Interface edits in a minibinder against a PaaI family thioesterase

The target is a bacterial PaaI family thioesterase, possibly a single domain of the full protein. The site is a patch of beta strands and the loops that border them.

Target sequence: MSTKPIRLPSGHPEIFDTMKIEILRMENGESELSMPFLEEYTQHYGMLHGGAIFTLADAACGVAVASVAKEGKKFLTSGMNINYLEPIREGITICRAKVLRQGRIMPVESEVWNSGVCAAKASAIYTLVD

Starting binder, 63 residues in three helices: DELSWRAFRRAVDAANRNDEEELERLAAEFEEKFGGSDDPYVRRMAAQIERWVEYLREARRRS

Predicted structure:
């Protein structure tokens, strides 16, 4: 097990660098990621665009799946629903995800936390494609 | 190890609340207690805390 920066087995996605996403933990079907507030992705009066929040939530779910995927197996998002609960206007965002059941189809849930409140909740389905 | 992980969790919570003052204190504590560690995992946590401190400082300067 590497004690260096946490990286995905299939390589580090460029979007993580673009959005400054850091993996804080990935193990046992769970993940925790951080993302700073990105002024480049604001849309309405300084609020982080829902698409950026969606991207973080999907990234967290994918990392959680990767933590339990067998070597050589690829999973892709078959679908994801997100509910935006509070705006994100500043600060460091933390997203936590958990695989609910392992198999060829993995349901995953995640929560996006900013400024001490849950700003979004997502549910995703990851499906084996190889 | 467990002590450094617990300290890191406190920093995560402070960062998530945008509590710059507490995070700066936690960063100093982390360096005092674990700054001599050669454990890559501990060093990664320290680096992450420092990046969060820097982010919050910069955000404050722009406000």
């Amino acid at each position: 097990m590497s004690t260096k920066p946490i990286r995905l087995p299939s390589g580090h996605p460029e979007i993580f660098d673009t959005m400054k996403i850091e993996i804080l933990r990935m193990e046992n079907g769970e993940s925790e990621l951080s993302m700073p507030f990105l002024e480049e992705y604001t849309q309405h009066y300084g609020m982080l665009h829902g698409g950026a929040i969606f991207t973080l939530a999907d990234a967290a779910c994918g990392v959680a799946v990767a933590s339990v995927a067998k070597e050589g197996k690829k999973f892709l998002t078959s679908g994801m629903n997100i509910n935006y609960l509070e705006p994100i206007r500043e600060g460091i965002t933390i997203c936590r995800a958990k695989v609910l059941r392992q198999g060829r189809i993995m349901p995953v849930e995640s929560e996006v936390w900013n400024s001490g409140v849950c700003a979004a909740k997502a549910s995703a389905i990851y499906t084996l494609v190889d | 190890d467990e002590l450094s992980w617990r300290a890191f969790r406190r920093a995560v919570d402070a960062a998530n609340r945008n509590d710059e003052e507490e995070l700066e204190r936690l960063a100093a504590e982390f360096e005092e207690k674990f700054g001599g560690s050669d454990d890559p995992y501990v060093r990664r946590m320290a680096a992450q805390i420092e990046r969060w401190v820097e982010y919050l400082r910069e955000a404050r300067r722009r406000s």

All structures and binding changes here are computed predictions, not laboratory measurements.

On the binder's first helix, W5, F8, V12 and A15 rest against target R25, L24, I94 and I92 respectively, and R9 pairs with target E32. Binder N16 and N18 add hydrogen bonds. On the third helix, Q48, W52 and Y55 lie against the target, while R51 and R62 form salt bridges to target E22 and E39. Each mutant is made from and compared with the reference, the best design so far, initially the starting binder. Edits are kept only where stated.

The mutant D39S with Y55W is a much poorer predicted binder and has no reliable placement on the target. Binder D39 is a loop residue without a lasting contact, but Y55 fits among target P36, F37, G91 and I92 and hydrogen-bonds to the F37 and G91 backbone. Tryptophan may be too bulky there, though the two edits are not separated.

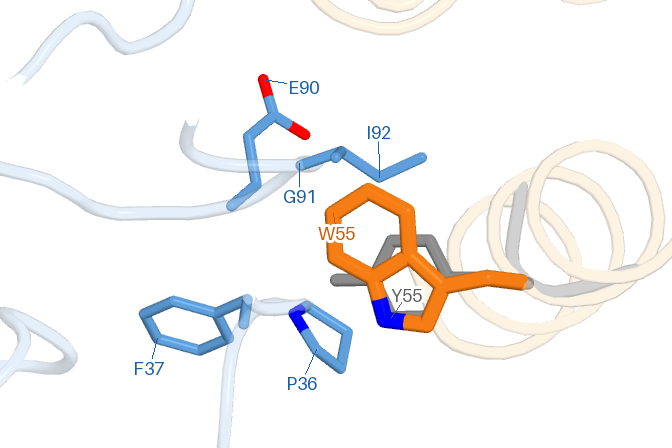
Y55W overlaid on the reference pose, with the old side chain gray, the new one orange, and target P36, F37, E90, G91 and I92 blue. Dashes in these pictures mark polar contacts in a single prediction; the description keeps to bonds found in a majority of the models.

E20L leaves predicted affinity about the same. Neither side chain at this second-helix position engages the target, which probably explains the tolerance. Binder Q48 loses contact with target E22 at no evident cost.

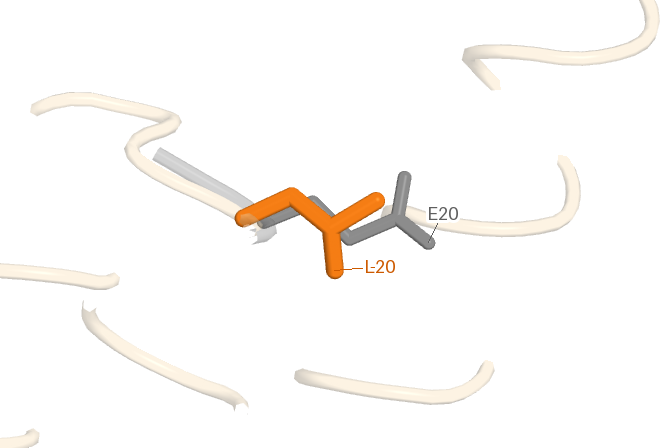
E20L, with no target residue near enough to draw.

With A59E, predicted affinity decreases sharply. Binder A59, on the third helix, has no consistent contact, and the mutant's position is uncertain. Repulsion from nearby target E39 and E90 is conceivable in this background, but the contacts establish no cause.

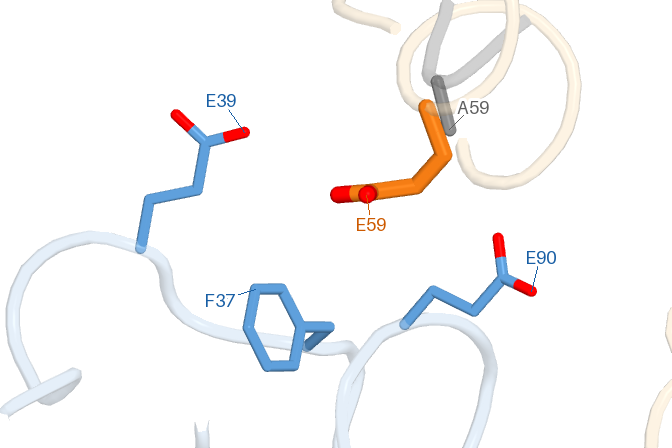
A59E overlaid on the reference pose, near target F37, E39 and E90.

Combining F8P, N16Q and R17W gives weaker predicted binding. The binder shifts, losing the contacts of position 8 with target L24, W5 with target R25 and Q48 with target E22. The longer Q16 hydrogen-bonds to target R96 in place of the I92 and W113 backbone, and binder W17 settles against target S115 and G116. Proline may also distort the first helix, but no single edit can be blamed.

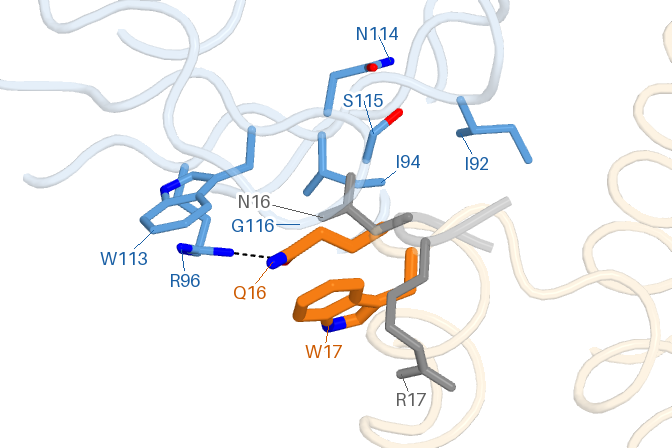
N16Q and R17W beside target I92, I94, R96 and W113 through G116.

Y55K and R62K together bring a large predicted loss, with no dependable bound structure. Lysine keeps the charge that binder R62 offers target E39, but cannot reproduce the flat ring of Y55 against target P36 and F37. The missing ring seems the likelier cause.

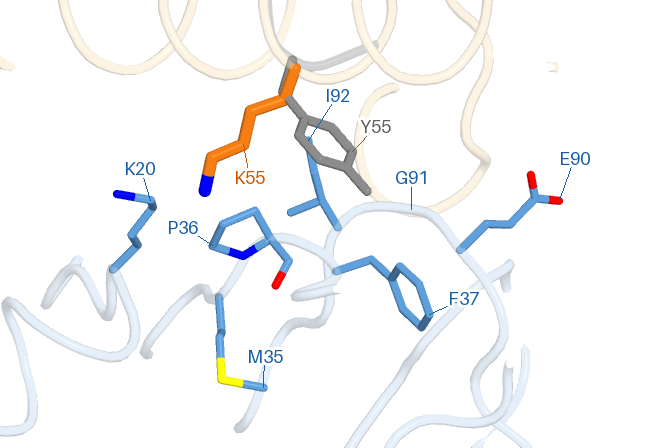
Y55K overlaid on the reference pose, among target residues including P36, F37, G91 and I92.

For A15E with N18M, the predicted effect is strongly negative, and the complex is poorly defined. The small binder A15 sits against target I92, where a charged group plausibly fits badly. Methionine also lacks the amide with which binder N18, in the adjoining loop, bonds to target S115 and the I92 backbone. Either edit could be responsible.

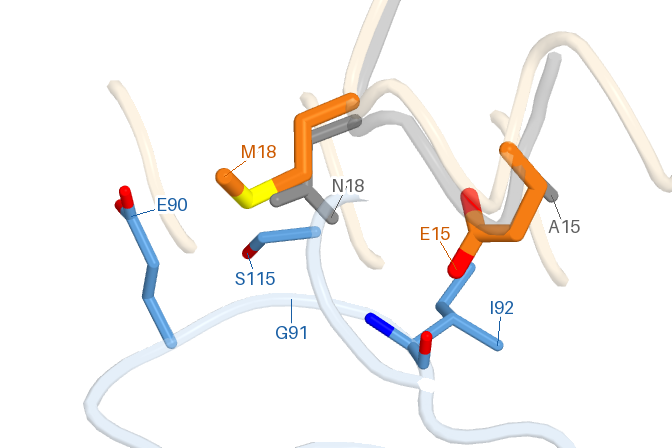
N18M and A15E overlaid on the reference pose, near target E90, G91, I92 and S115.

N16S, R51Y and L56V make a far poorer predicted binder that finds no convincing position. Binder N16 normally lies against target I94 and W113 and bonds to the I92 and W113 backbone, a span serine is probably too short to cover. R51Y removes the charge paired with target E22, while binder L56 only grazes target I92 beforehand. Their individual costs are unknown.

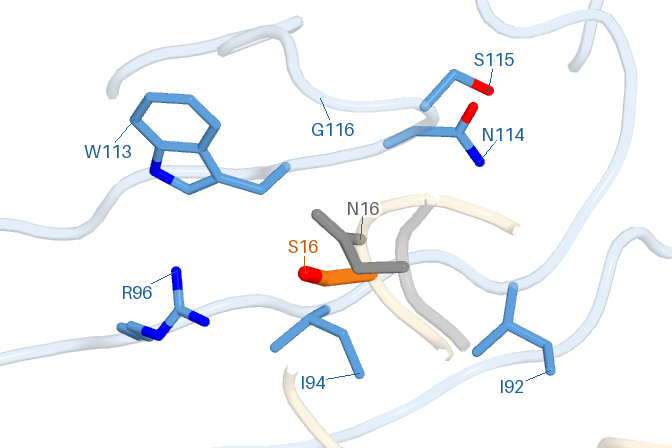
N16S with target I92, I94, R96 and W113 through G116.

The predicted effect of R43Q is neutral. This third-helix arginine has no regular partner, and glutamine merely brushes target M1, S2 and T3, so the position appears peripheral.

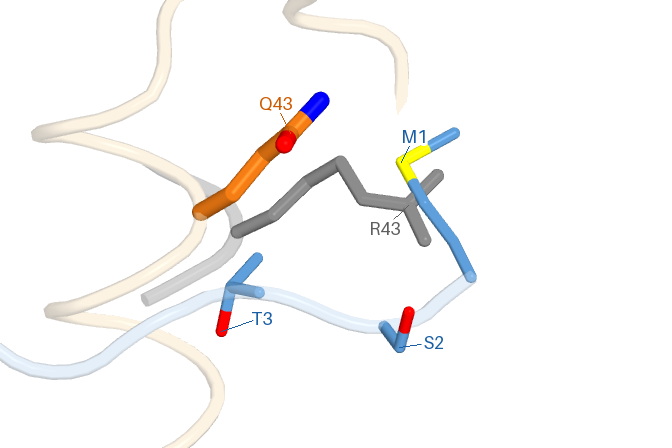
R43Q near target M1, S2 and T3.

With Y41E and Y55H, predicted affinity increases greatly, and this mutant becomes the reference. Binder position 41 gives up a faint contact with target T3. H55 keeps a ring against target P36, F37 and I92, although the tyrosine's backbone hydrogen bonds are absent from this model. A compact polar ring may suit the spot better than tryptophan or lysine. Still, the contacts do not explain the gain, and E41 may contribute.

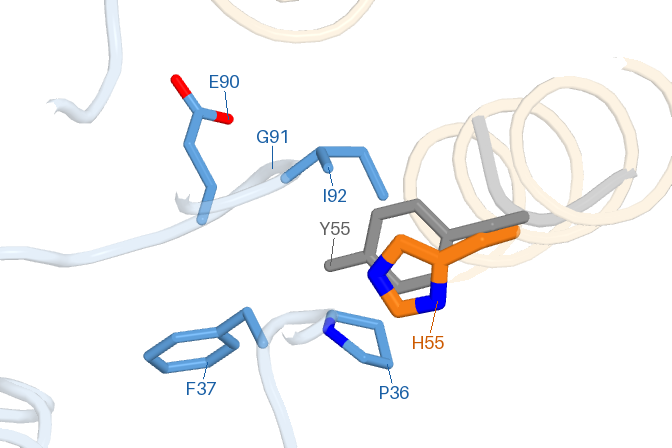
Y55H among target P36, F37, E90, G91 and I92.

F8L makes predicted binding much weaker. Binder F8 covers target L24, whereas leucine fails to hold that contact, and binder Q48 also parts from target E22. Hydrophobicity alone seems insufficient here, and the reach of the phenyl ring probably matters.

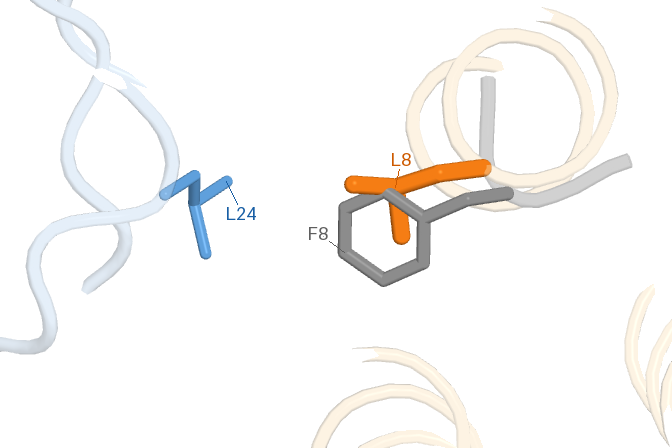
F8L opposite target L24.

N16P causes a large predicted loss and leaves the binding geometry unresolved. Binder N16 bonds to the backbone of target I92, W113, S115 and G116. Proline has neither a side-chain amide nor a backbone NH, so it likely dismantles this network and may strain the end of the helix.

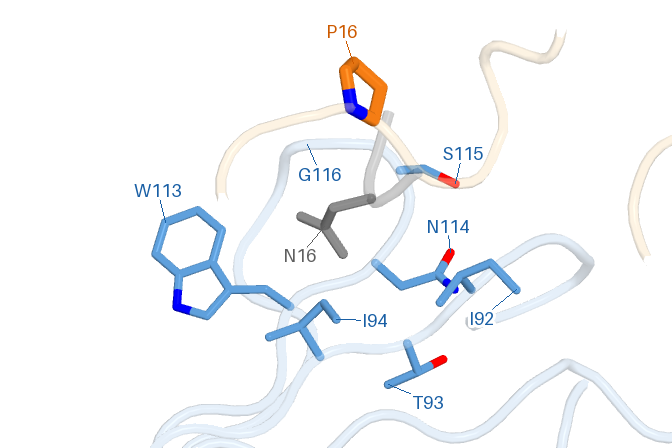
N16P overlaid on the reference pose, beside target I92 through I94 and W113 through G116.

The mutant carrying F8Y, Q48H and R62Y is a much poorer predicted binder, with no trustworthy placement. Binder F8 and Q48 both lean on target L24, while R62 now only skims target E39. Adding a hydroxyl and a polar ring around that leucine may disturb the packing, though the edits are not tested singly.

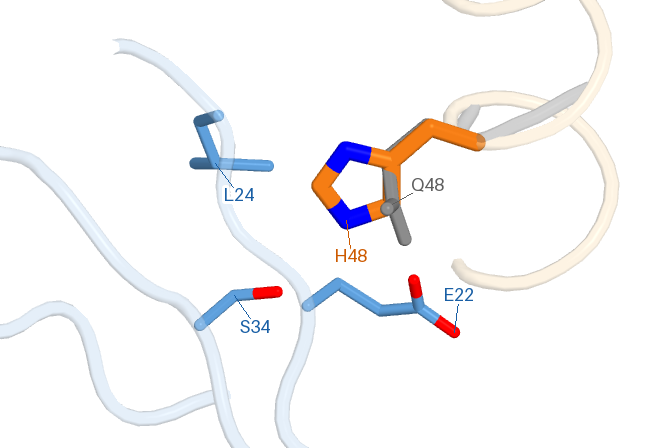
Q48H overlaid on the reference pose, near target E22, L24 and S34.

Predicted affinity decreases with V12E and R44D. Binder E12 still touches target I94 and gains a salt bridge to R96, but also sits near the like charge of target E32. Binder D44 loses the arginine's contact with target I6, and binder N16 trades packing on target I94 and W113 for contacts around N114. The new salt bridge apparently cannot offset the repulsion and lost packing.

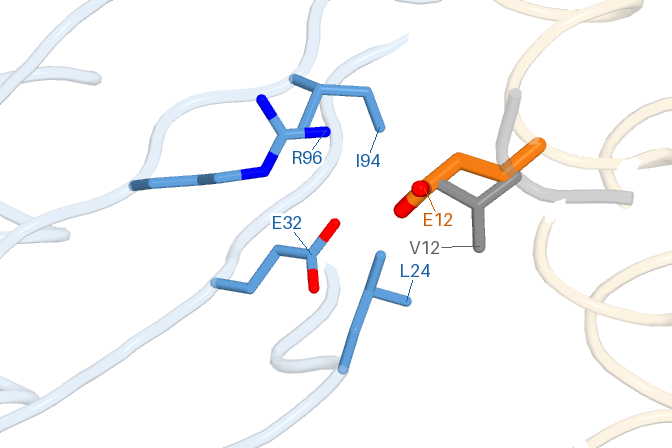
V12E among target L24, E32, I94 and R96.

E41L with R62Q has a strongly negative predicted effect, and no clear complex emerges. Binder E41 has no persistent contact and R62 hardly reaches target E39, so the contacts offer little explanation. Glutamate near the start of a helix can stabilize it, which might give E41 an indirect role.

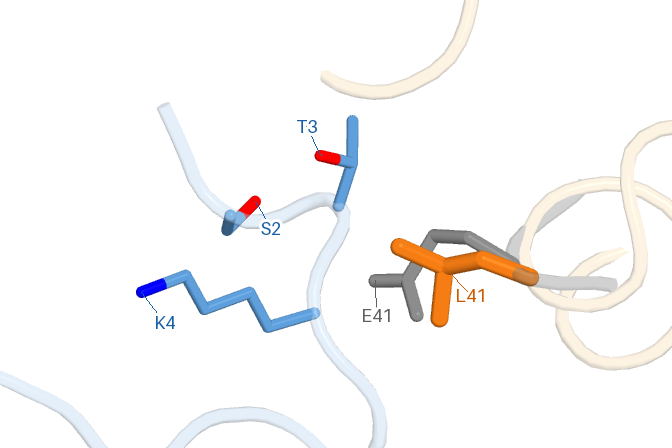
E41L overlaid on the reference pose, near target S2, T3 and K4.

Q48I gives stronger predicted binding and is carried into the reference. Like glutamine, isoleucine contacts target E22 and L24, but its branched hydrocarbon is probably a better partner for leucine than a polar amide or histidine. Elsewhere, binder V12 now meets target L24, and binder L56 meets target G91.

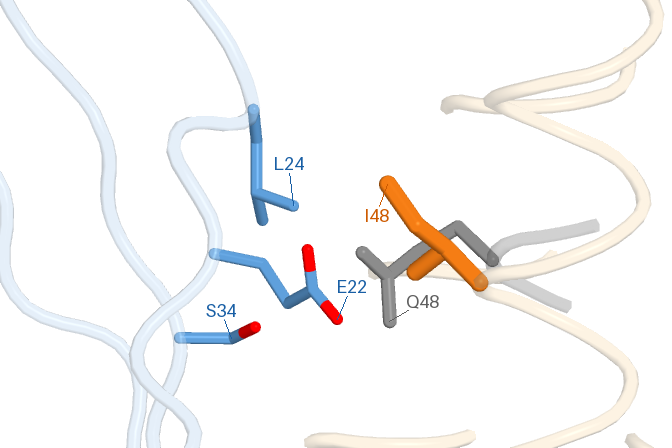
Q48I beside target E22, L24 and S34.

V12M, A59E and S63R produce a predicted gain, and all three enter the reference. Where valine touches target L24, binder M12 stretches across target L24, E32 and I94. The binder's terminal R63 forms a new salt bridge with target E90. Binder E59 lies against E90 despite their like charges and bonds to the target G91 backbone, while binder N18 loses its bond to target I92. Since A59E alone is a large predicted loss in the starting binder, its effect seems to depend on context, perhaps on R63 balancing the charge.

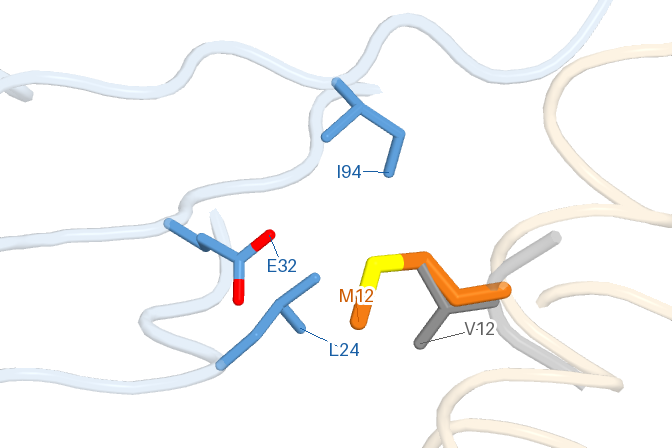
V12M with target L24, E32 and I94.

After M12I, E50R and R62K, predicted binding is essentially unchanged. Binder I12 keeps target L24 and I94 but not E32, binder K62 gains a salt bridge to target E39, and position 50 stays out of contact. Isoleucine may be adequate at position 12, or small effects may cancel.

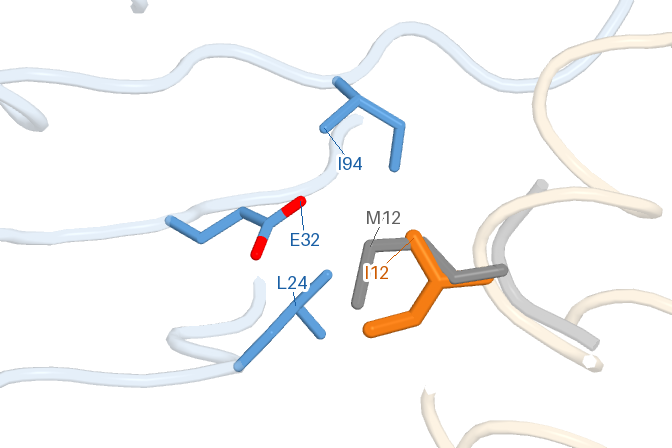
M12I with target L24, E32 and I94.

R10E with R61A brings no appreciable predicted gain or loss. These positions, on the binder's first and third helices, hold no target contact before or after, which likely explains why even a charge reversal is tolerated.

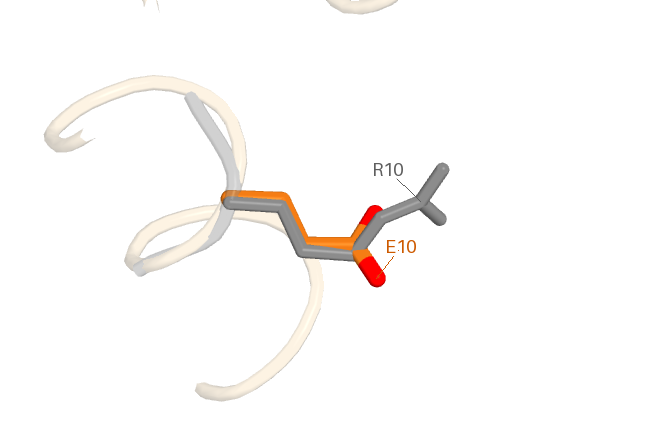
R10E, with no target residue within drawing distance.

The best design overall carries V12M, Y41E, Q48I, Y55H, A59E and S63R. It is a far better predicted binder than the start, and its interface is modelled with confidence.

Final sequence: DELSWRAFRRAMDAANRNDEEELERLAAEFEEKFGGSDDPEVRRMAAIIERWVEHLREERRRR

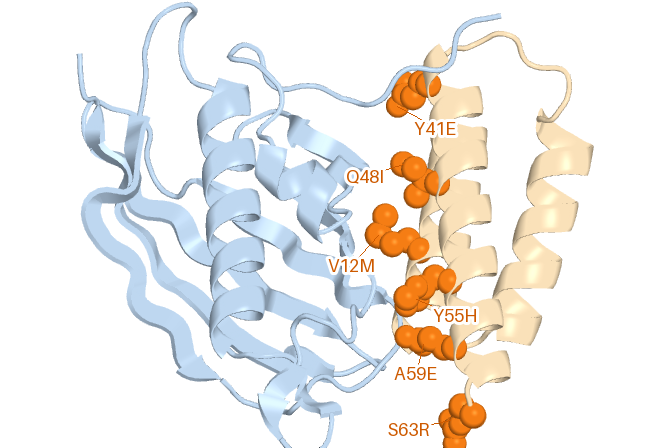
The final complex, with the target pale blue, the binder pale orange and side chains that differ from the start as orange spheres.

The predictions favor hydrophobic cover over target L24, I92 and I94. On the binder, that means phenylalanine at 8, methionine or perhaps isoleucine at 12, a small alanine at 15 and isoleucine at 48, alongside the unedited W52. They also favor asparagines at binder 16 and 18 for hydrogen bonds around target W113 and S115. Histidine at 55, introduced together with E41, fits against target P36 and F37, and in the final model it bonds to the target F37 and G91 backbone. Around this core, binder R9, R51 and R63 pair with target E32, E22 and E90.

The predictions argue against shrinking binder F8, replacing N16, or introducing E59 on its own. With less certainty, because these edits come in groups, they also disfavor acidic side chains at 12, 15 and 44, leucine at 41, histidine at 48, and tryptophan or lysine at 55.